**Scientist:** The target is a bacterial acetyltransferase, or possibly one domain of it: MFLLHRPTQVLVEILELSDLFDPFKAEVLGRSHAGEELQDPALFPKAEMRFPSEESLPICWLDGHYREHLHLGQSRMAVS

The starting design is a nanobody of 119 residues: QVQLQESGGGLVQAGGSLRLSCAASGFTGSLEDAGWYRQAPGKEREFVAAIDNTGHEGYADSVKGRFTISRDNAKNTVYLQMNSLKPEDTAVYYCAALFFRSGNWYVYWGQGTQVTVSS

The predicted pose of the binder on its target:
Amino acid sequence: MFLLHRPTQVLVEILELSDLFDPFKAEVLGRSHAGEELQDPALFPKAEMRFPSEESLPICWLDGHYREHLHLGQSRMAVS
Amino acid sequence: QVQLQESGGGLVQAGGSLRLSCAASGFTGSLEDAGWYRQAPGKEREFVAAIDNTGHEGYADSVKGRFTISRDNAKNTVYLQMNSLKPEDTAVYYCAALFFRSGNWYVYWGQGTQVTVSS
Repeated sequence: MFLLHRPTQVLVEILELSDLFDPFKAEVLGRSHAGEELQDPALFPKAEMRFPSEESLPICWLDGHYREHLHLGQSRMAVS
Repeated sequence: QVQLQESGGGLVQAGGSLRLSCAASGFTGSLEDAGWYRQAPGKEREFVAAIDNTGHEGYADSVKGRFTISRDNAKNTVYLQMNSLKPEDTAVYYCAALFFRSGNWYVYWGQGTQVTVSS
């Protein structure tokens, strides 16, 4: 899975999907794909990540208490 | 409207197995990512397992080696195979799915299915 790192505008390959989905983890292990060479794995703040379309990540990945105040079903993506 | 329906929960003895299903209906976009979460009474909802649109999987440490997530894109269905169940796995299990439709991303949740593991 690839996400956009907003501050650098590079695509980041997500190496640990559980980091991304767990709302109690603030960072995700990934690898920047900048230029022709792969970078070393690094931790990226989830608040700085977007989908490649530049849309925000869902709040259920960012806030462990999100579902306590919303109806089941449909929600908008979180803005960070 | 997209609706998620969970099934396969129930009562099982410790060491047993269950297979949960989460079927999406009313879908007009693409199922991108999906995951399972669980919540026991008096506890925070916790992450269990996730699968992305390329089939990459992620697991919480407490379930690694015992649970397997999978997906069937033709049926828009996500599965959770739960083996070697423990009393600590007792919870309501929720399916969550991310869809892209009408230029926006949406998160849909199922209503939950109860899993009870007796000692």

Numbering runs sequentially along each chain, with no antibody scheme. How does the binder sit?

**Colleague:** Every structure and binding effect here is computed, not measured. The binder's Asp33, Tyr37, Phe47 and Ala50 gather around Phe21 on a target helix. Its third binding loop, CDR3, reaches target Phe51, Pro58, Trp61 and the loop around Ser75.

**Scientist:** Binder Glu57, in CDR2, only grazes target Leu17. What is the binding consequence of Glu57Trp?

**Colleague:** Reduced binding is predicted. No reliable pose emerges, so contacts cannot explain why. The start remains our working design.

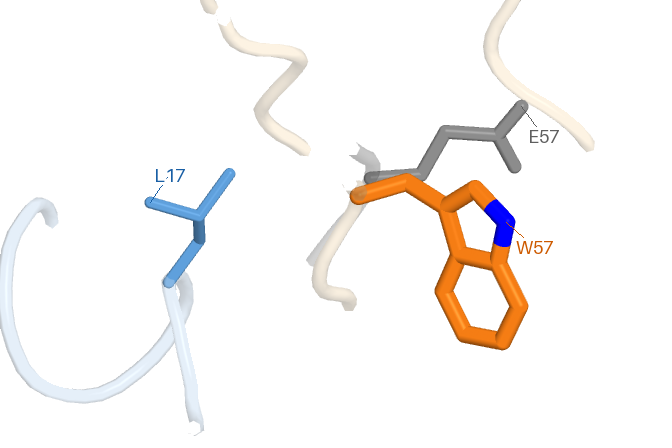
Glu57Trp beside target Leu17, with the old side chain gray, the new one orange and the target blue. Throughout, dashed lines are the polar contacts of just the one model drawn; the text counts only contacts that most of the models share.

**Scientist:** Binder Asp52 rests against target Leu17, and Trp105 against target Phe51, Glu55 and Met77. How would you describe Asp52His+Trp105Val?

**Colleague:** A large predicted decline, with no dependable pose. Valine may cover too little of the surface beneath tryptophan, but either substitution could be responsible.

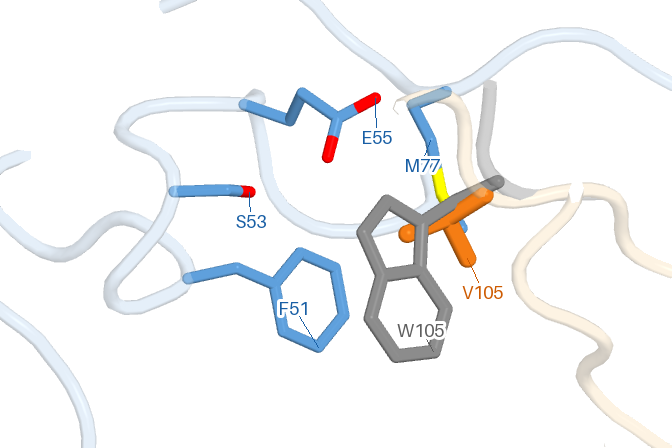
Trp105Val overlaid on the earlier pose, with target Phe51, Glu55 and Met77.

**Scientist:** Binder Asp33, in CDR1, touches target Met1 and Phe21. In what direction, if any, would Asp33Glu move binding?

**Colleague:** Sharply downward, in the prediction, and the binder's placement becomes uncertain. The charge is unchanged, so the extra length may be hard to accommodate.

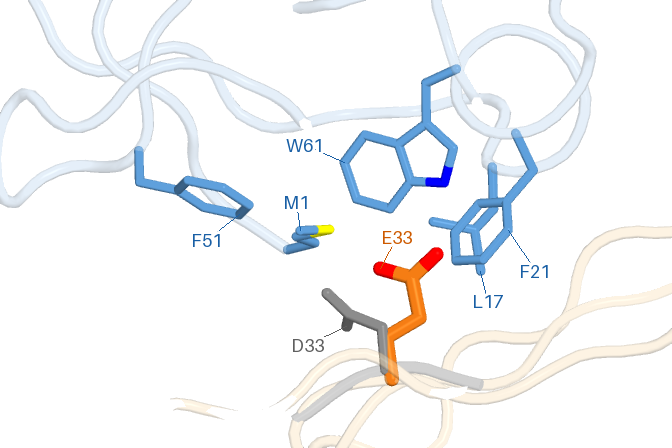
Asp33Glu overlaid on the earlier pose, with target Met1, Phe21 and Trp61.

**Scientist:** Binder Leu98 meets target Trp61, while Tyr108 lies along target Gly73 and Gln74. Is Leu98Tyr+Tyr108Asp beneficial, detrimental or neutral?

**Colleague:** Strongly detrimental, as computed, with no trustworthy pose. Crowding from tyrosine or an ill-placed charge from aspartate might contribute; their effects cannot be separated.

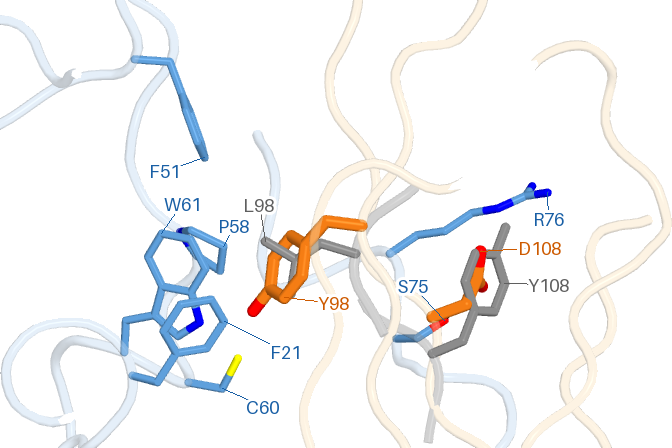
Leu98Tyr+Tyr108Asp with target Phe51, Trp61, Ser75 and Arg76.

**Scientist:** Back to binder Trp105, on target Phe51, Glu55 and Met77. Does Trp105Tyr help or harm?

**Colleague:** It is predicted to help, and joins the working design. Tyrosine loses Met77 but keeps Phe51 and Glu55, adding a backbone hydrogen bond to the latter. Binder Asn104 also settles against Glu55. A smaller aromatic ring may let the loop seat better.

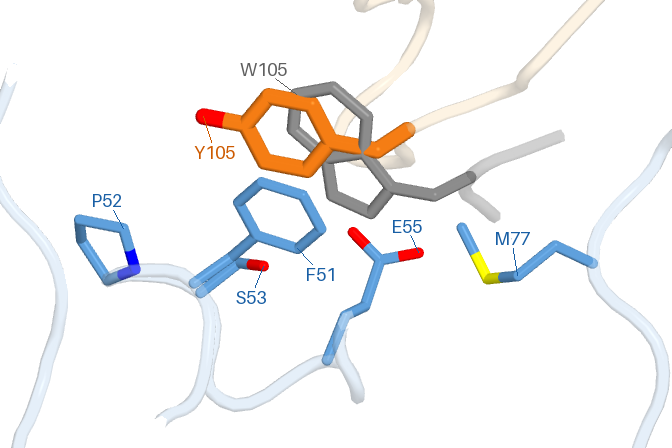
Trp105Tyr with target Phe51, Glu55 and Met77.

**Scientist:** With Tyr105 in place, what does Asp33Leu do to binding, where aspartate touches target Met1 and Phe21?

**Colleague:** Greatly reduced binding is expected. Leucine keeps both partners and reaches target Trp61, while binder Tyr37 gains packing against Phe21. However, binder Ala50 loses target Leu17, and Leu98 loses Trp61. As with glutamate, a longer side chain may displace its neighbours, even though this one suits the nonpolar surroundings.

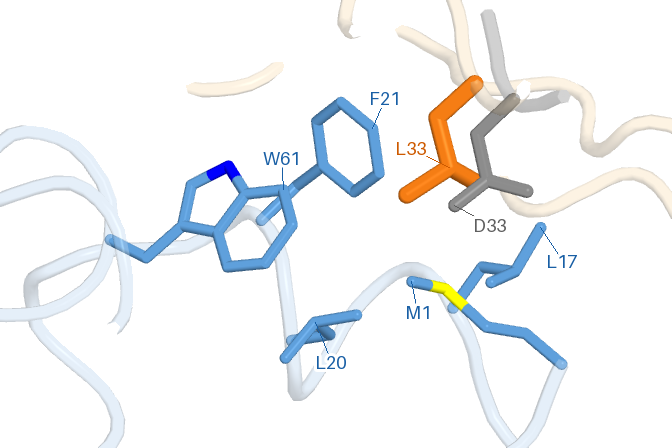
Asp33Leu with target Met1, Leu17, Phe21 and Trp61.

**Scientist:** In the working design, binder Tyr108 has no persistent target contact. What change, comes with Tyr108Ser?

**Colleague:** None, essentially, in predicted binding. Serine finds no lasting partner either, suggesting the ring is dispensable in this pose. Tyr108 stays.

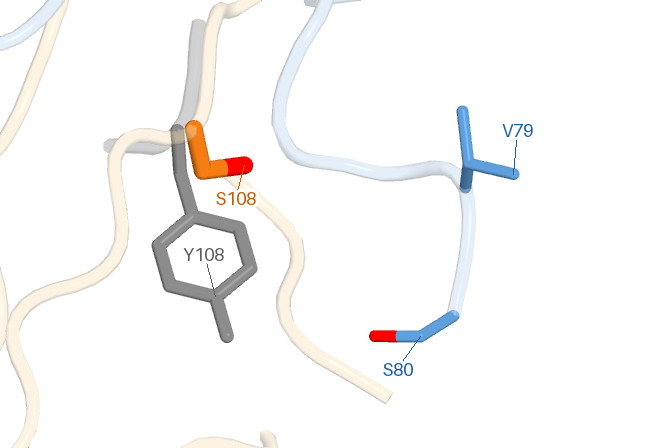
Tyr108Ser with target Val79 and Ser80.

**Scientist:** Binder Ile51 just brushes target Leu17. Which way, if either, does Ile51Pro move binding?

**Colleague:** Far downward, by prediction, leaving no credible pose. Proline restricts the backbone and removes its amide hydrogen, so it may distort the strand carrying binder Ala50 and Asp52.

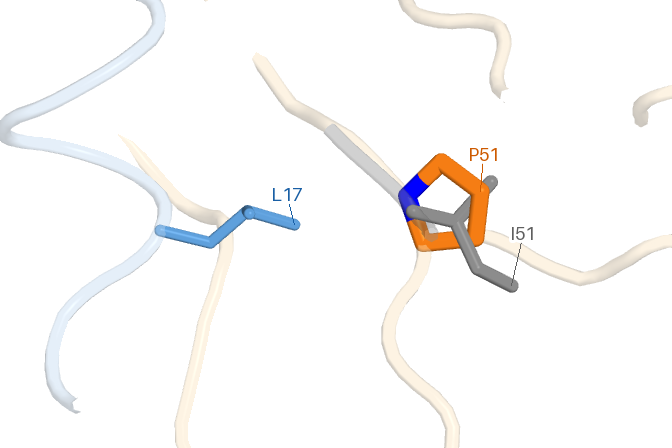
Ile51Pro overlaid on the earlier pose, with target Leu17.

**Scientist:** Binder Asp33 still sits against target Met1 and Phe21. Which label fits Asp33Val?

**Colleague:** Detrimental, as modelled. Valine keeps those partners and adds target Trp61, which binder Leu98 loses. Binder Tyr37 and Tyr105 also gain packing. The contacts do not readily explain the decline, though a branched side chain may fit awkwardly in this arrangement.

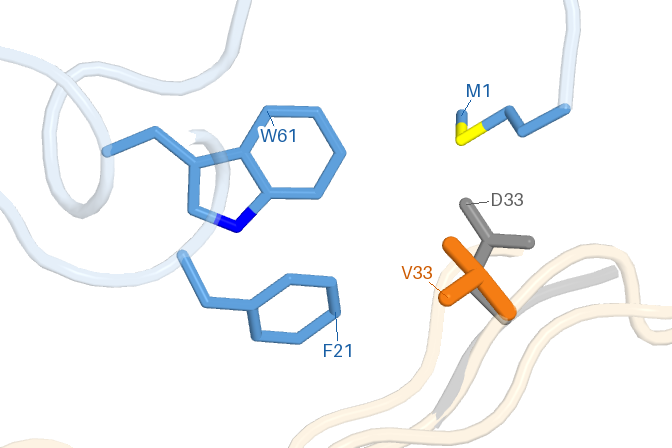
Asp33Val with target Met1, Phe21 and Trp61.

**Scientist:** Binder Tyr106 has no stable partner on the target. Plainly, does Tyr106Thr help or harm?

**Colleague:** Neither, really, in the prediction. Threonine picks up target Gln74 while binder Asn104 loses target Glu55, perhaps an even trade. The working design keeps Tyr106.

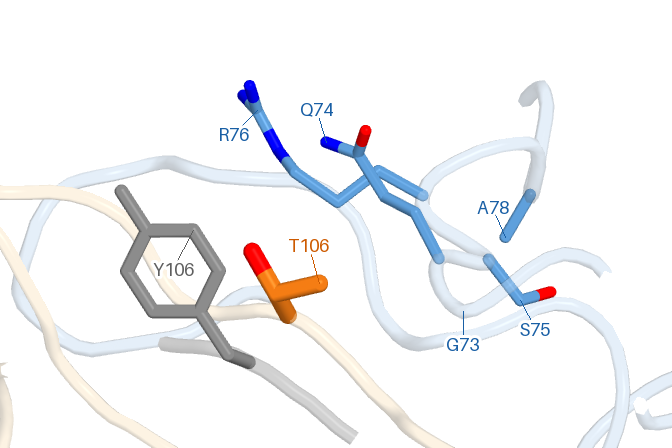
Tyr106Thr with target Gln74, Ser75 and Arg76.

**Scientist:** Binder Val107 leans on target Pro58. Summarise the consequence of Val107Phe.

**Colleague:** Enhanced binding is predicted, and Phe107 is carried forward. It contacts target Pro58, Cys60, Trp61 and Ser75, with a hydrogen bond between its backbone and that of Ser75. Binder Tyr37 gains packing on target Phe21 and a hydrogen bond to Trp61, and binder Glu44 forms a salt bridge with target Arg67, although Leu98 leaves Trp61. The ring probably fills space that valine leaves empty.

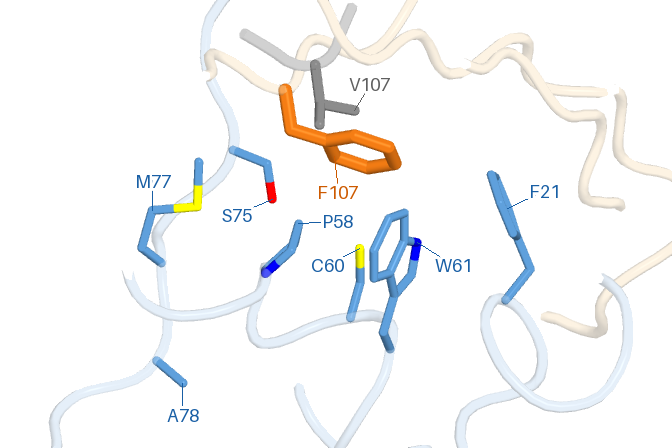
Val107Phe with target Pro58, Cys60, Trp61 and Ser75.

**Scientist:** Binder Ala50 nestles against target Leu17 and Phe21, and Tyr108 again lies along target Gly73 and Gln74. Your brief verdict on Ala50Leu+Tyr108Asp?

**Colleague:** A steep computed decline, without a convincing pose. Leucine may be too bulky against the helix, but aspartate could share the blame.

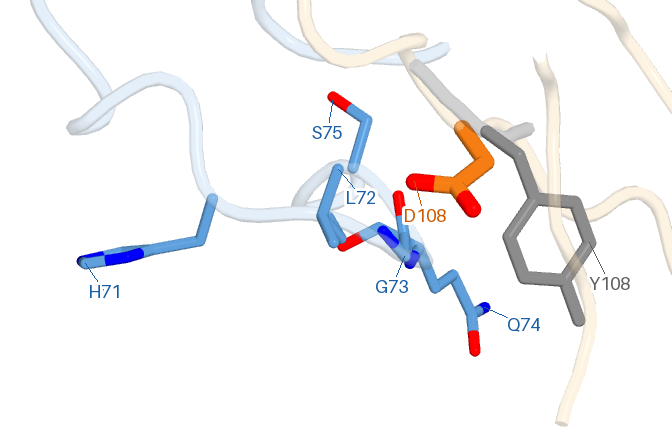
Tyr108Asp overlaid on the earlier pose, with target Gly73, Gln74 and Ser75.

**Scientist:** Binder Leu98 now touches target Phe51, with Tyr108 still on Gly73 and Gln74. Where would Leu98Gln+Tyr108Asn take binding?

**Colleague:** A long way downward, as predicted, with the pose unresolved. Putting a polar amide against Phe51 could be costly, though this variant does not isolate that substitution.

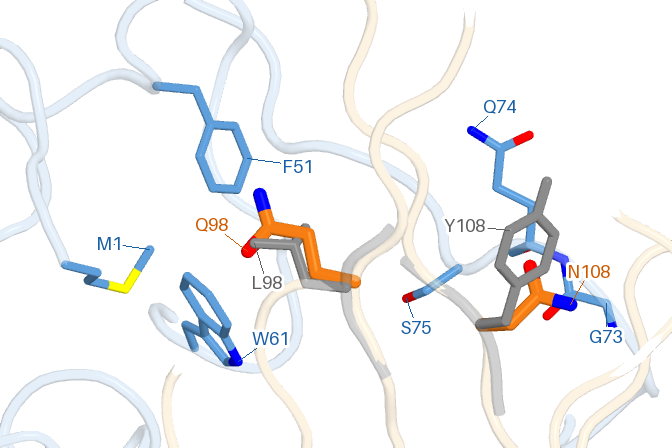
Leu98Gln+Tyr108Asn overlaid on the earlier pose, with target Phe51, Gly73 and Gln74.

**Scientist:** Binder Phe107 spans target Pro58, Cys60, Trp61 and Ser75. Choose a label for Phe107Gln.

**Colleague:** Highly detrimental to modelled binding. Glutamine retains only Pro58, and the backbone hydrogen bond disappears. Binder Tyr37 loses its Phe21 packing and its bond to Trp61. Together with valine, this suggests the site prefers a large nonpolar ring.

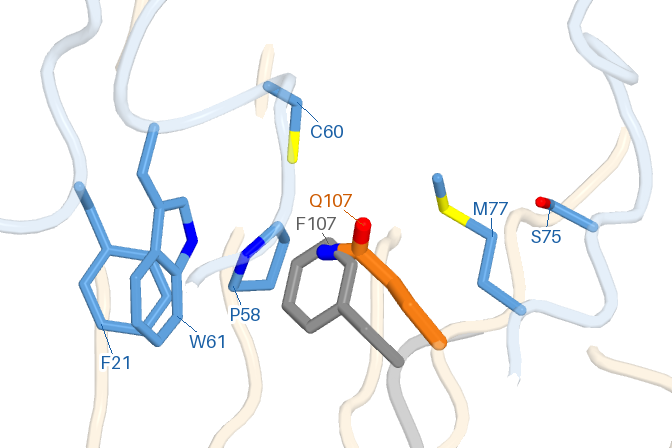
Phe107Gln with target Pro58, Cys60, Trp61 and Ser75.

**Scientist:** With Phe107 present, binder Asp33 still meets target Met1 and Phe21. Does Asp33Val help or harm in this setting?

**Colleague:** Neither; predicted binding is about level, so Asp33 stays. Valine contacts target Met1, Leu17, Phe21 and Trp61, and nothing is lost elsewhere. Its cost apparently depends on how the neighbours are arranged.

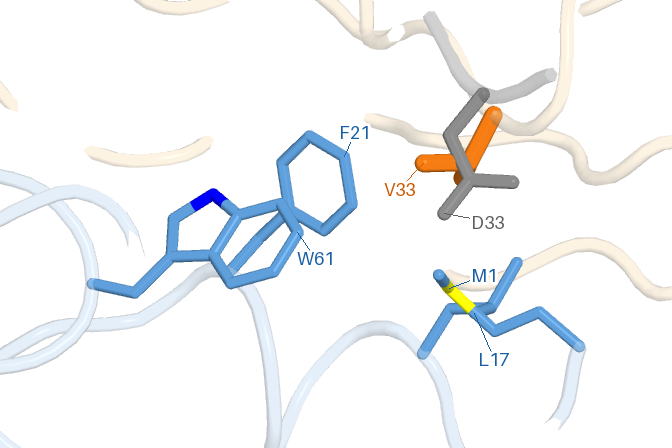
Asp33Val with target Met1, Leu17, Phe21 and Trp61.

**Scientist:** Binder Asp33 has those same partners, Met1 and Phe21, while His56 skims target Leu17. What is the consequence of Asp33Ala+His56Leu?

**Colleague:** Enhanced binding is expected, and both enter the working design. Ala33 touches only Phe21, while Leu56 lies against target Leu15 and Leu17. Alanine may ease crowding and avoid burying a charge, and leucine may extend the hydrophobic contact, but neither can be credited alone.

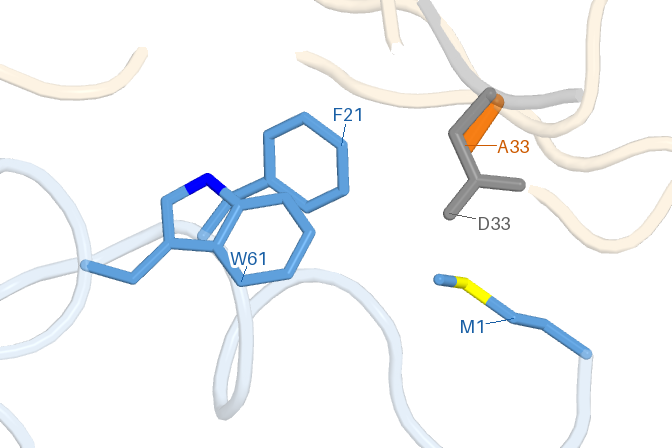
Asp33Ala with target Met1, Phe21 and Trp61.

**Scientist:** Which design ranks best overall?

**Colleague:** Asp33Ala+His56Leu+Trp105Tyr+Val107Phe, whose predicted binding is far better than the start's, with a confidently modelled interface. Its sequence is: QVQLQESGGGLVQAGGSLRLSCAASGFTGSLEAAGWYRQAPGKEREFVAAIDNTGLEGYADSVKGRFTISRDNAKNTVYLQMNSLKPEDTAVYYCAALFFRSGNYYFYWGQGTQVTVSS

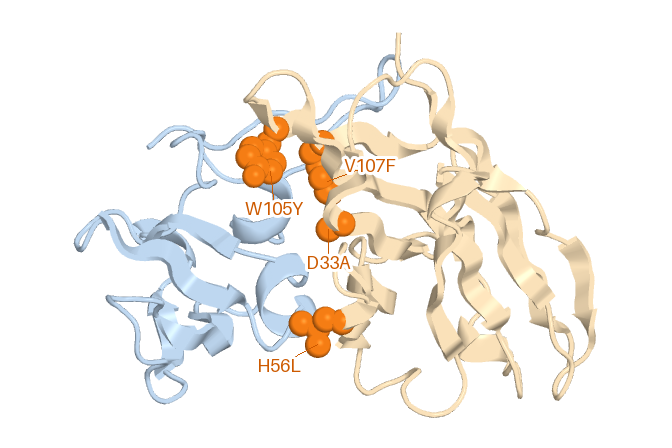
The whole final complex, with the target pale blue, the binder pale orange and side chains that differ from the start as orange spheres.

**Scientist:** So what does this target want from a binder?

**Colleague:** The predictions favor well-fitted aromatic rings in CDR3: phenylalanine at 107 against target Pro58, Cys60 and Trp61, and tyrosine at 105 against target Phe51 and its neighbours. Each is supported by a single substitution. The binder's framework also carries the interface, with Tyr37 and Phe47 around target Phe21, and Trp109 packing on target Cys60 and Leu70 while hydrogen bonding to Glu68, Gly73 and Ser75.

On the less certain evidence of paired substitutions, they favor alanine at binder positions 33 and 50, close against Phe21, and leucine at 56 and 98, facing nonpolar patches. Positions 106 and 108 each tolerate a small polar residue, at least before Phe107 is added.

They disfavor longer side chains at 33, proline at 51, tryptophan at 57 and glutamine at 107. Extra contacts alone do not ensure better predicted binding; a side chain seems to need the right size for its space as well as the right chemistry.